# Side-chain variation in a minibinder against A7TQS6

A surface that mixes hydrocarbon with charge poses a double problem: a binder must cover the nonpolar groups while leaving the charged ones either water or a partner. The target, the protein with UniProt accession A7TQS6, offers such a site, where helices, strands and loops bring aliphatic and aromatic side chains together with many carboxylates.

Target sequence: MNEDGSVCNKILIAFQDNDQIANLKESVLGEVFRLDKANTNHDENIIKGLTWSTKYYEVRYDLYVDTFDDFEEWCKDLISSEYDDLREVLSGIIVIDSYTMEKDKIDQNKLLGQLGSVLQDKFFVFMNTNKDISQDVIDELNDDNSMQLTSDSGNSVEIINYHNVSNLKLNQYNEKIGFERVREIIDTCEWSGGHRVQTVEAKADSTDVDLESVFNRLKEARLKYLEIEDEDEREQFALEISNEFAEFLQ

Starting minibinder, 99 residues: MSTEELLEELQRLWEEAQSTDDPEKFRELLERMLELAQEAMELAENTEDPELREEFREAMERLIKDIQLAIDAVDNGDLRRARRYLMWIEILMEYDIGK

Computed backbone of the complex, before any changes:
Amino acid sequence: MNEDGSVCNKILIAFQDNDQIANLKESVLGEVFRLDKANTNHDENIIKGLTWSTKYYEVRYDLYVDTFDDFEEWCKDLISSEYDDLREVLSGIIVIDSYTMEKDKIDQNKLLGQLGSVLQDKFFVFMNTNKDISQDVIDELNDDNSMQLTSDSGNSVEIINYHNVSNLKLNQYNEKIGFERVREIIDTCEWSGGHRVQTVEAKADSTDVDLESVFNRLKEARLKYLEIEDEDEREQFALEISNEFAEFLQ
Amino acid sequence: MSTEELLEELQRLWEEAQSTDDPEKFRELLERMLELAQEAMELAENTEDPELREEFREAMERLIKDIQLAIDAVDNGDLRRARRYLMWIEILMEYDIGK
Repeated sequence: MNEDGSVCNKILIAFQDNDQIANLKESVLGEVFRLDKANTNHDENIIKGLTWSTKYYEVRYDLYVDTFDDFEEWCKDLISSEYDDLREVLSGIIVIDSYTMEKDKIDQNKLLGQLGSVLQDKFFVFMNTNKDISQDVIDELNDDNSMQLTSDSGNSVEIINYHNVSNLKLNQYNEKIGFERVREIIDTCEWSGGHRVQTVEAKADSTDVDLESVFNRLKEARLKYLEIEDEDEREQFALEISNEFAEFLQ
Repeated sequence: MSTEELLEELQRLWEEAQSTDDPEKFRELLERMLELAQEAMELAENTEDPELREEFREAMERLIKDIQLAIDAVDNGDLRRARRYLMWIEILMEYDIGK
């Protein structure tokens, strides 16, 4: 029970149980959630009262650290209609496992597609530990998944390489990869009960660009775009918004 | 025992179960949690507001079902699956879906 009475956001992170799980936990929890001493006395971790902070907002969240042997078995429980409520209360989910391209194994891409259909406004990140899958292959898989998902908010299933064998910070589309991409997804996910940060740092950023105004304007624009029924008006609205943000951002 | 007291005791048992490595003790804790959830179910029937009564009944039925799944998993030797259900129940327990 939360003492403040507000809705508390919840993130579920699940690790495949293998010889590297302790190292993976330390690395992922440290890099994504800044939890240098994330491990408690045992592997069943529930970490409450965390704060996710950006230049623009702060929210409170709880982190639930799960473990599984087999992704297909774990995922089918999660997808089942008996856990619709679970998926609704979560802000997002992160899985750490080895992605396989081999046909005679579990069809992970099919399972990820099923997840996307039931997690439309929640993020799902598959952090791939398989070193043999290049970033270009990951980019292609994510491009295919984005085209097959019906999410309209940018909250979608995304596969992210845990290992950075190429030592690059950006992929072929100049997008963030690795832990920075995971943090970017969380930065922009649909939180409940967040509040604006009004610090000196936020004021400094707003002297160059009023980023809260831009963020709120983008949210408002998306809602209005979806509400416009006339295609000519919709196209004109999109042009106006594109021009407005081009001038605003320079 | 009041509903609030039952929920507090359920939370305490959850915390103890998280720290317990002994499968026999873990199962005993799950059985105790099941007893408390069944008691909460009986209290829900005494709720005067019919709409609140039905919502509380549905929540307690879900809780009972998930605890039974965890007990069944323990009895099949699958402790990891039992702990998964316990964690997933805790995610759900607070009624803080807000929807």

All structures and outcomes described here are computed predictions that no measurement has verified. Each round mutates the parent sequence, meaning the best design up to that point, and is judged against it.

## Round 1: K99Y

The binder's terminal loop residue, Lys99, has no stable contact with the target. Replacing it with tyrosine is predicted to be neutral. Although the pose shifts, the ring finds no partner either, which probably explains the indifference. The parent sequence keeps lysine.

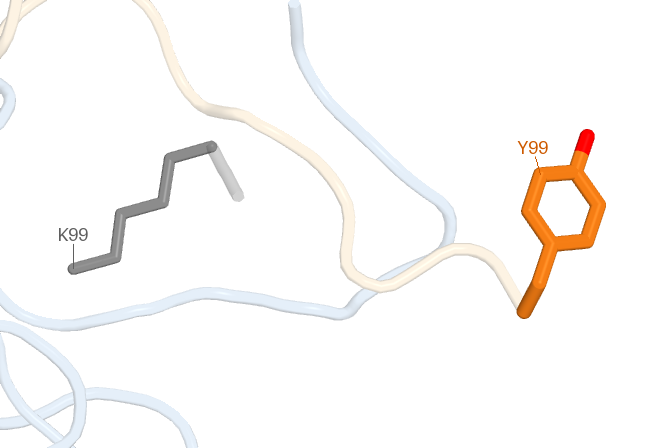
K99Y, with the old binder overlaid on the new pose, the old side chain gray and the new one orange; target residues, blue in other close-ups, are too distant to draw. Here and below, any dashes link polar atoms that lie close in one sampled model; only those that persist from model to model count as bonds in the text.

## Round 2: Y95F

Tyr95, on binder helix 4, also lacks a steady partner, and here becomes phenylalanine. The prediction is essentially unchanged, so tyrosine stays. Without its hydroxyl the ring rests against target Val89, but the pose moves and binder Trp88 loses its hydrogen bond to target Asp66, changes that may offset one another.

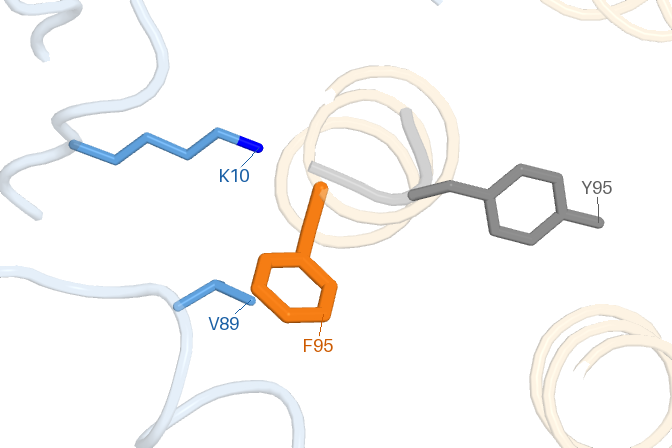
Y95F beside target Lys10 and Val89.

## Round 3: Y95I

The same unengaged Tyr95 now becomes isoleucine. This variant comes out ahead in the prediction and becomes the parent sequence. Ile95 meets target Val89, as phenylalanine does, so that contact alone cannot explain the difference. A compact, branched side chain may simply fit the valine better than a ring.

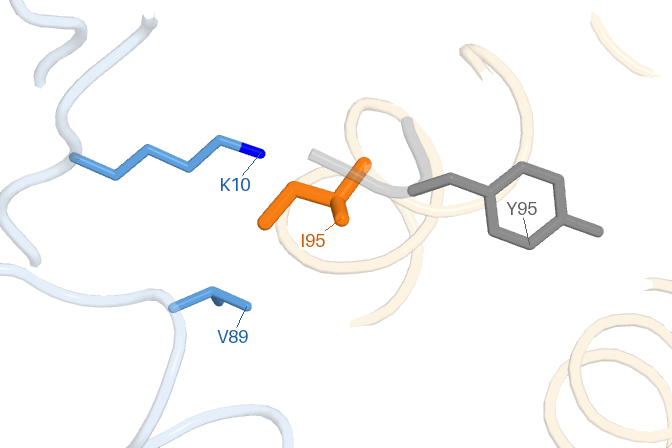
Y95I with target Lys10 and Val89.

## Round 4: I91F

Ile91, on binder helix 4, lies against target Tyr64, Leu86 and Leu90, and its backbone hydrogen-bonds to target Lys10. Mutation to phenylalanine brings a large predicted loss and is discarded. The ring touches the same residues, but the hydrogen bond disappears. This hydrophobic patch probably accommodates a broad, rigid group poorly.

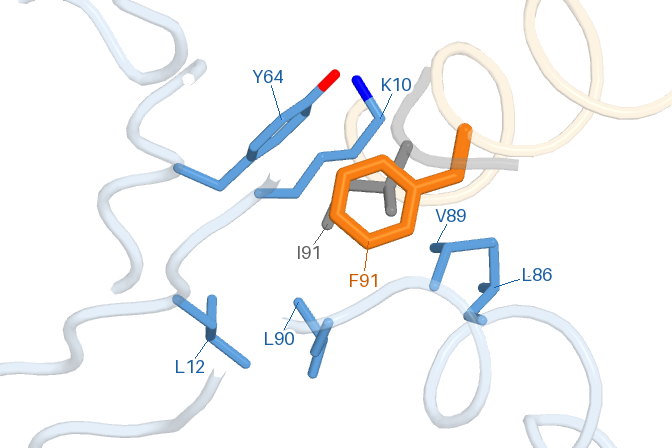
I91F among target Lys10, Leu12, Tyr64, Leu86, Val89 and Leu90.

## Round 5: M87V

One helical turn earlier, binder Met87 stretches across target Asn45 and the strand residues Tyr64, Val65 and Asp66. Valine here is predicted to be strongly deleterious, and methionine remains. Val87 only grazes these residues and target Leu12, suggesting that the position needs length as well as hydrophobicity.

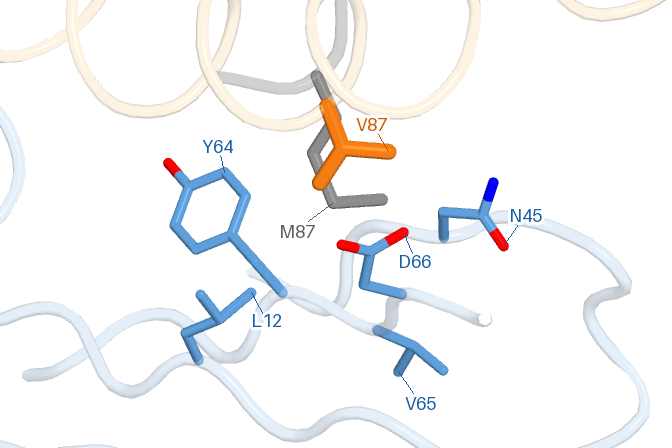
M87V with target Leu12, Asn45, Tyr64, Val65 and Asp66.

## Round 6: I91M

Binder Ile91, seated against target Tyr64, Leu86 and Leu90, is exchanged for methionine. The mutation is predicted to be beneficial and is carried forward. Met91 preserves that packing and lies against target Lys10, though without the backbone hydrogen bond. Its flexible, unbranched chain plausibly adapts to the patch better than isoleucine or phenylalanine. Binder Arg84 also gains a salt bridge to target Asp66, which may contribute.

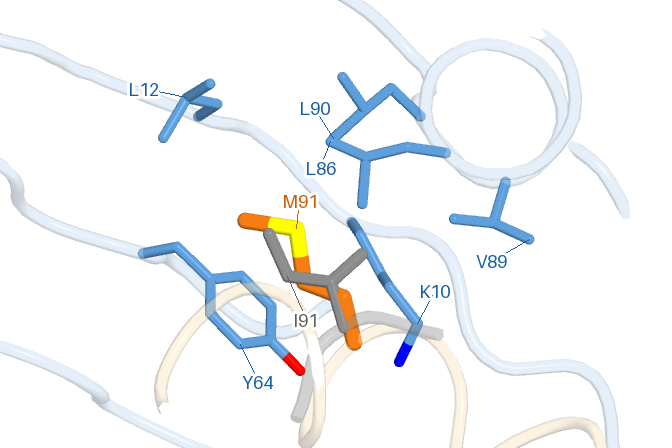
I91M among target Lys10, Leu12, Tyr64, Leu86, Val89 and Leu90.

## Round 7: Q18Y

On binder helix 1, Gln18 just brushes the target loop at Asn45 and Ile46. Substituting tyrosine yields a predicted gain, and the parent sequence takes it up. Tyr18 settles against target Ile46, probably because an aromatic face offers this aliphatic side chain more nonpolar surface than an amide can.

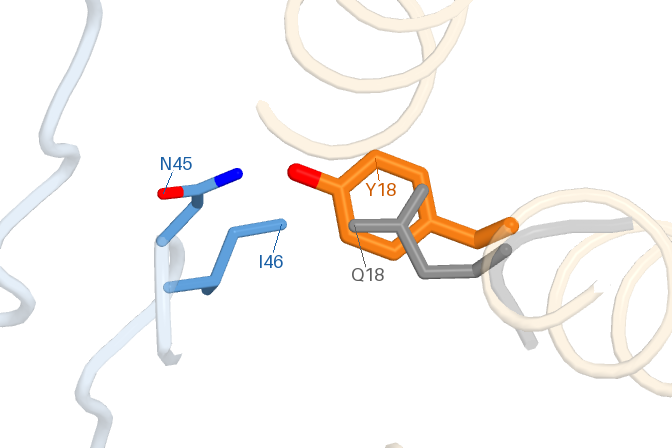
Q18Y next to target Asn45 and Ile46.

## Round 8: L69Q and E90Y

Leu69 on binder helix 3, which skims target Tyr83, becomes glutamine. Glu90 on helix 4 becomes tyrosine; the glutamate contacts target Ile46, hydrogen-bonds to Tyr64 and forms a salt bridge with Lys48. The pair comes out far behind in the prediction, and neither mutation is kept.

Gln69 hydrogen-bonds to target Glu82 and Tyr83. Tyr90 retains the packing and hydrogen-bonds to target Lys48, but gives up the salt bridge and the bond to Tyr64. Losing that charge pair is a plausible cause, although the two mutations cannot be separated.

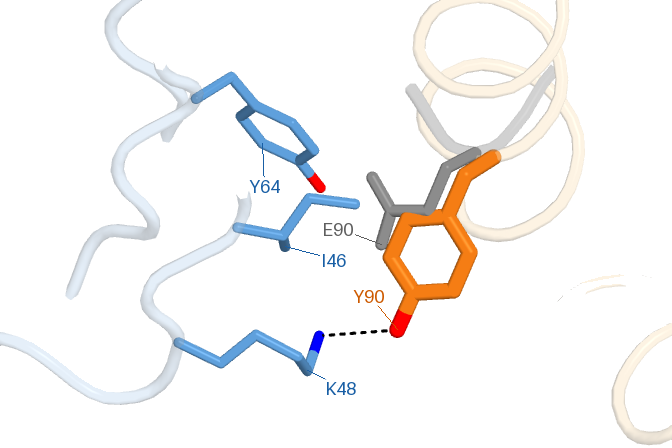
E90Y with target Ile46, Lys48 and Tyr64, the old binder overlaid on the new pose.

## Round 9: M91L

Binder Met91, now touching target Lys10, Leu12, Tyr64, Leu86 and Leu90, is changed to leucine. This is predicted to be harmful, so methionine stays. Leu91 recovers the backbone hydrogen bond to target Lys10 and reaches Val89, but loses Leu12 as the pose shifts. Side-chain shape therefore seems to matter more here than the hydrogen bond.

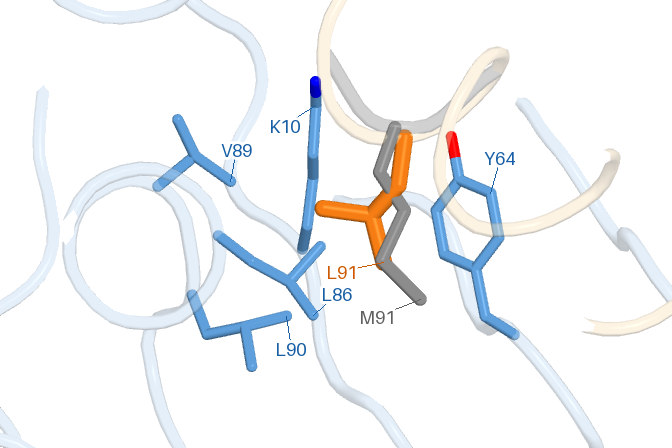
M91L with target Lys10, Tyr64, Leu86, Val89 and Leu90, the old binder overlaid on the new pose.

## Round 10: L69R and D96Y

Binder Leu69, in marginal contact with target Tyr83, becomes arginine, while Asp96 on helix 4, with no stable contact, becomes tyrosine. Together they give a slight predicted gain, and both enter the parent sequence. Arg69 forms a salt bridge with target Glu82 and both touches and hydrogen-bonds to Tyr83, whereas Tyr96 has no steady partner in this model. Charge complementarity is a reasonable explanation, but neither mutation is tested alone.

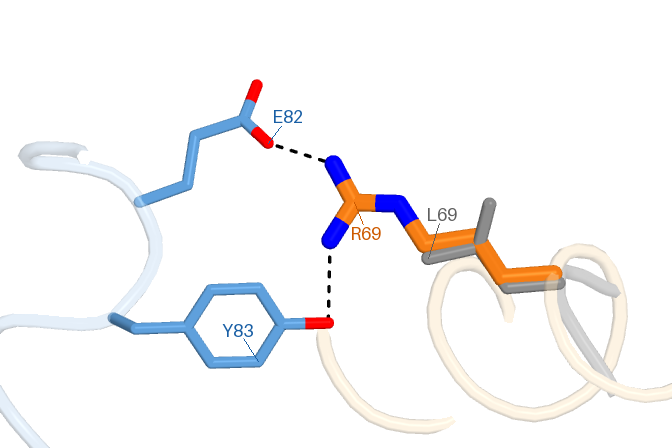
L69R beside target Glu82 and Tyr83.

## Round 11: D66G

The binder's own Asp66, on helix 3, leans on target Tyr83 and hydrogen-bonds to it. Reducing it to glycine is predicted to be harmless but no advance, leaving the parent sequence unchanged. Gly66 scarcely reaches the tyrosine, so the aspartate's contacts appear to be worth little, perhaps because they barely repay the cost of desolvating a carboxylate.

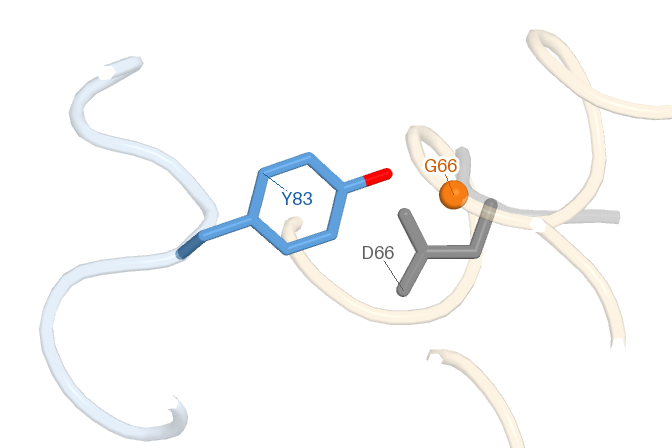
D66G near target Tyr83.

## Round 12: Y18Q

Binder Tyr18, resting on target Ile46, reverts to glutamine. A predicted loss follows, and tyrosine is retained. Gln18 hydrogen-bonds to target Asn45 but no longer covers Ile46. In agreement with round 7, this loop seems to reward nonpolar packing more than an amide's hydrogen bond.

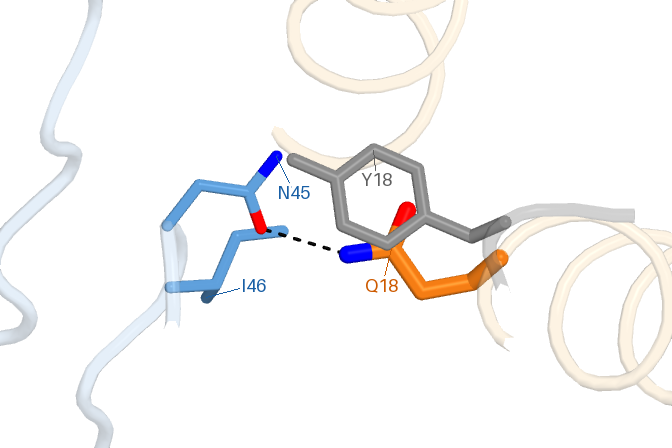
Y18Q next to target Asn45 and Ile46.

## Round 13: D66F

Binder Asp66, hydrogen-bonded to target Tyr83, is replaced by phenylalanine. The change is predicted to be helpful and is adopted. Phe66 packs against target Tyr83 and extends to Leu86, although binder Arg69 loses its hold on Tyr83. Because removing the charge with glycine is neutral, the benefit probably comes from added hydrophobic contact.

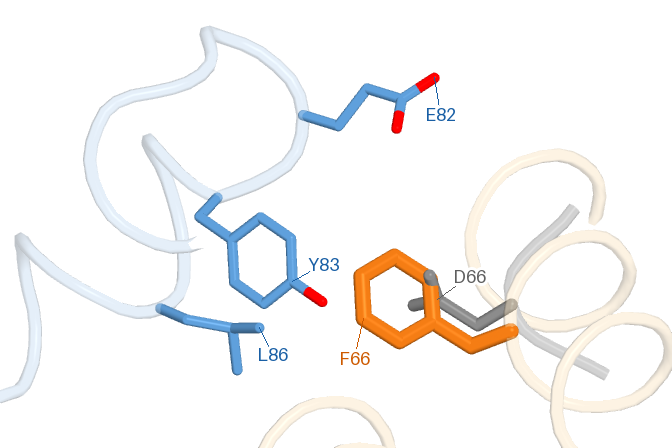
D66F with target Glu82, Tyr83 and Leu86.

## Round 14: R80V and M91F

Arg80 on binder helix 4, which touches target Thr67 and forms salt bridges with Asp17 and Asp69, becomes valine. Binder Met91, lying against target Lys10, Tyr64, Leu86 and Leu90, becomes phenylalanine. The variant comes out behind in the prediction and is set aside.

Val80 has no lasting target contact, while Phe91 keeps methionine's neighbours and adds target Val89. The lost salt bridges could be responsible, as could the ring, which is disfavored in round 4; their shares are unresolved.

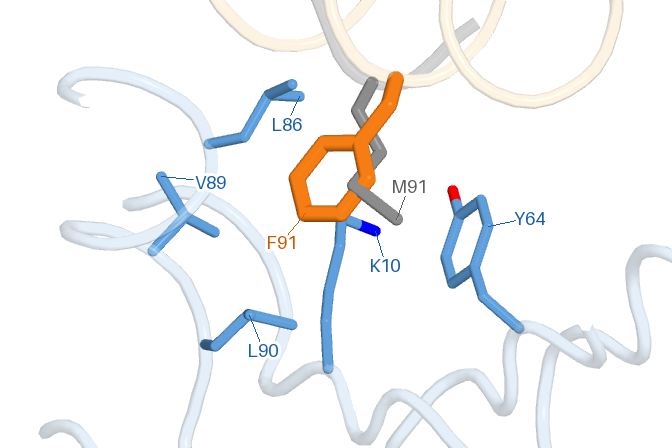
M91F among target Lys10, Tyr64, Leu86, Val89 and Leu90.

## The combined design: Q18Y, D66F, L69R, I91M, Y95I and D96Y

The best design overall is that of round 13, which comes out far ahead of the start in the prediction and has a confidently modelled interface.

Final sequence: MSTEELLEELQRLWEEAYSTDDPEKFRELLERMLELAQEAMELAENTEDPELREEFREAMERLIKFIQRAIDAVDNGDLRRARRYLMWIEMLMEIYIGK

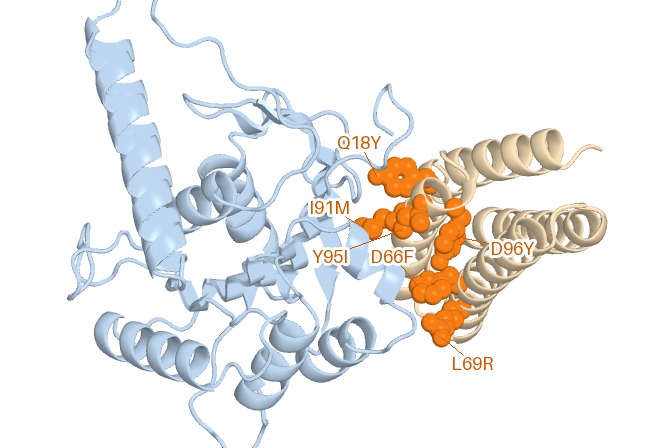
The final complex, with the target pale blue, the binder pale orange and side chains that differ from the start as orange spheres.

The predictions favor a hydrophobic core on binder helix 4, with side chains matched in shape: long, flexible methionines at 87 and 91, and a compact isoleucine at 95. Binder Trp88, never varied, sits amid target Leu12, Leu78, Tyr83 and Leu86. Aromatic residues on the other helices widen this core, with Tyr18 covering target Ile46 and Phe66 covering target Tyr83 and Leu86.

Around it, the favored design pairs opposite charges. Binder Arg62, Lys65, Arg69, Arg80, Arg81 and Arg84 meet target carboxylates, while binder Glu90 and Glu94 engage target lysines. Binder Tyr96 also hydrogen-bonds to target Asp85 in the final model. The individual worth of these polar contacts remains untested.

The predictions argue against shortening position 87 to valine, placing phenylalanine or leucine at 91, or returning 18 to glutamine. Less certainly, since the evidence comes from paired mutations, they also discourage removing the charges at 80 and 90.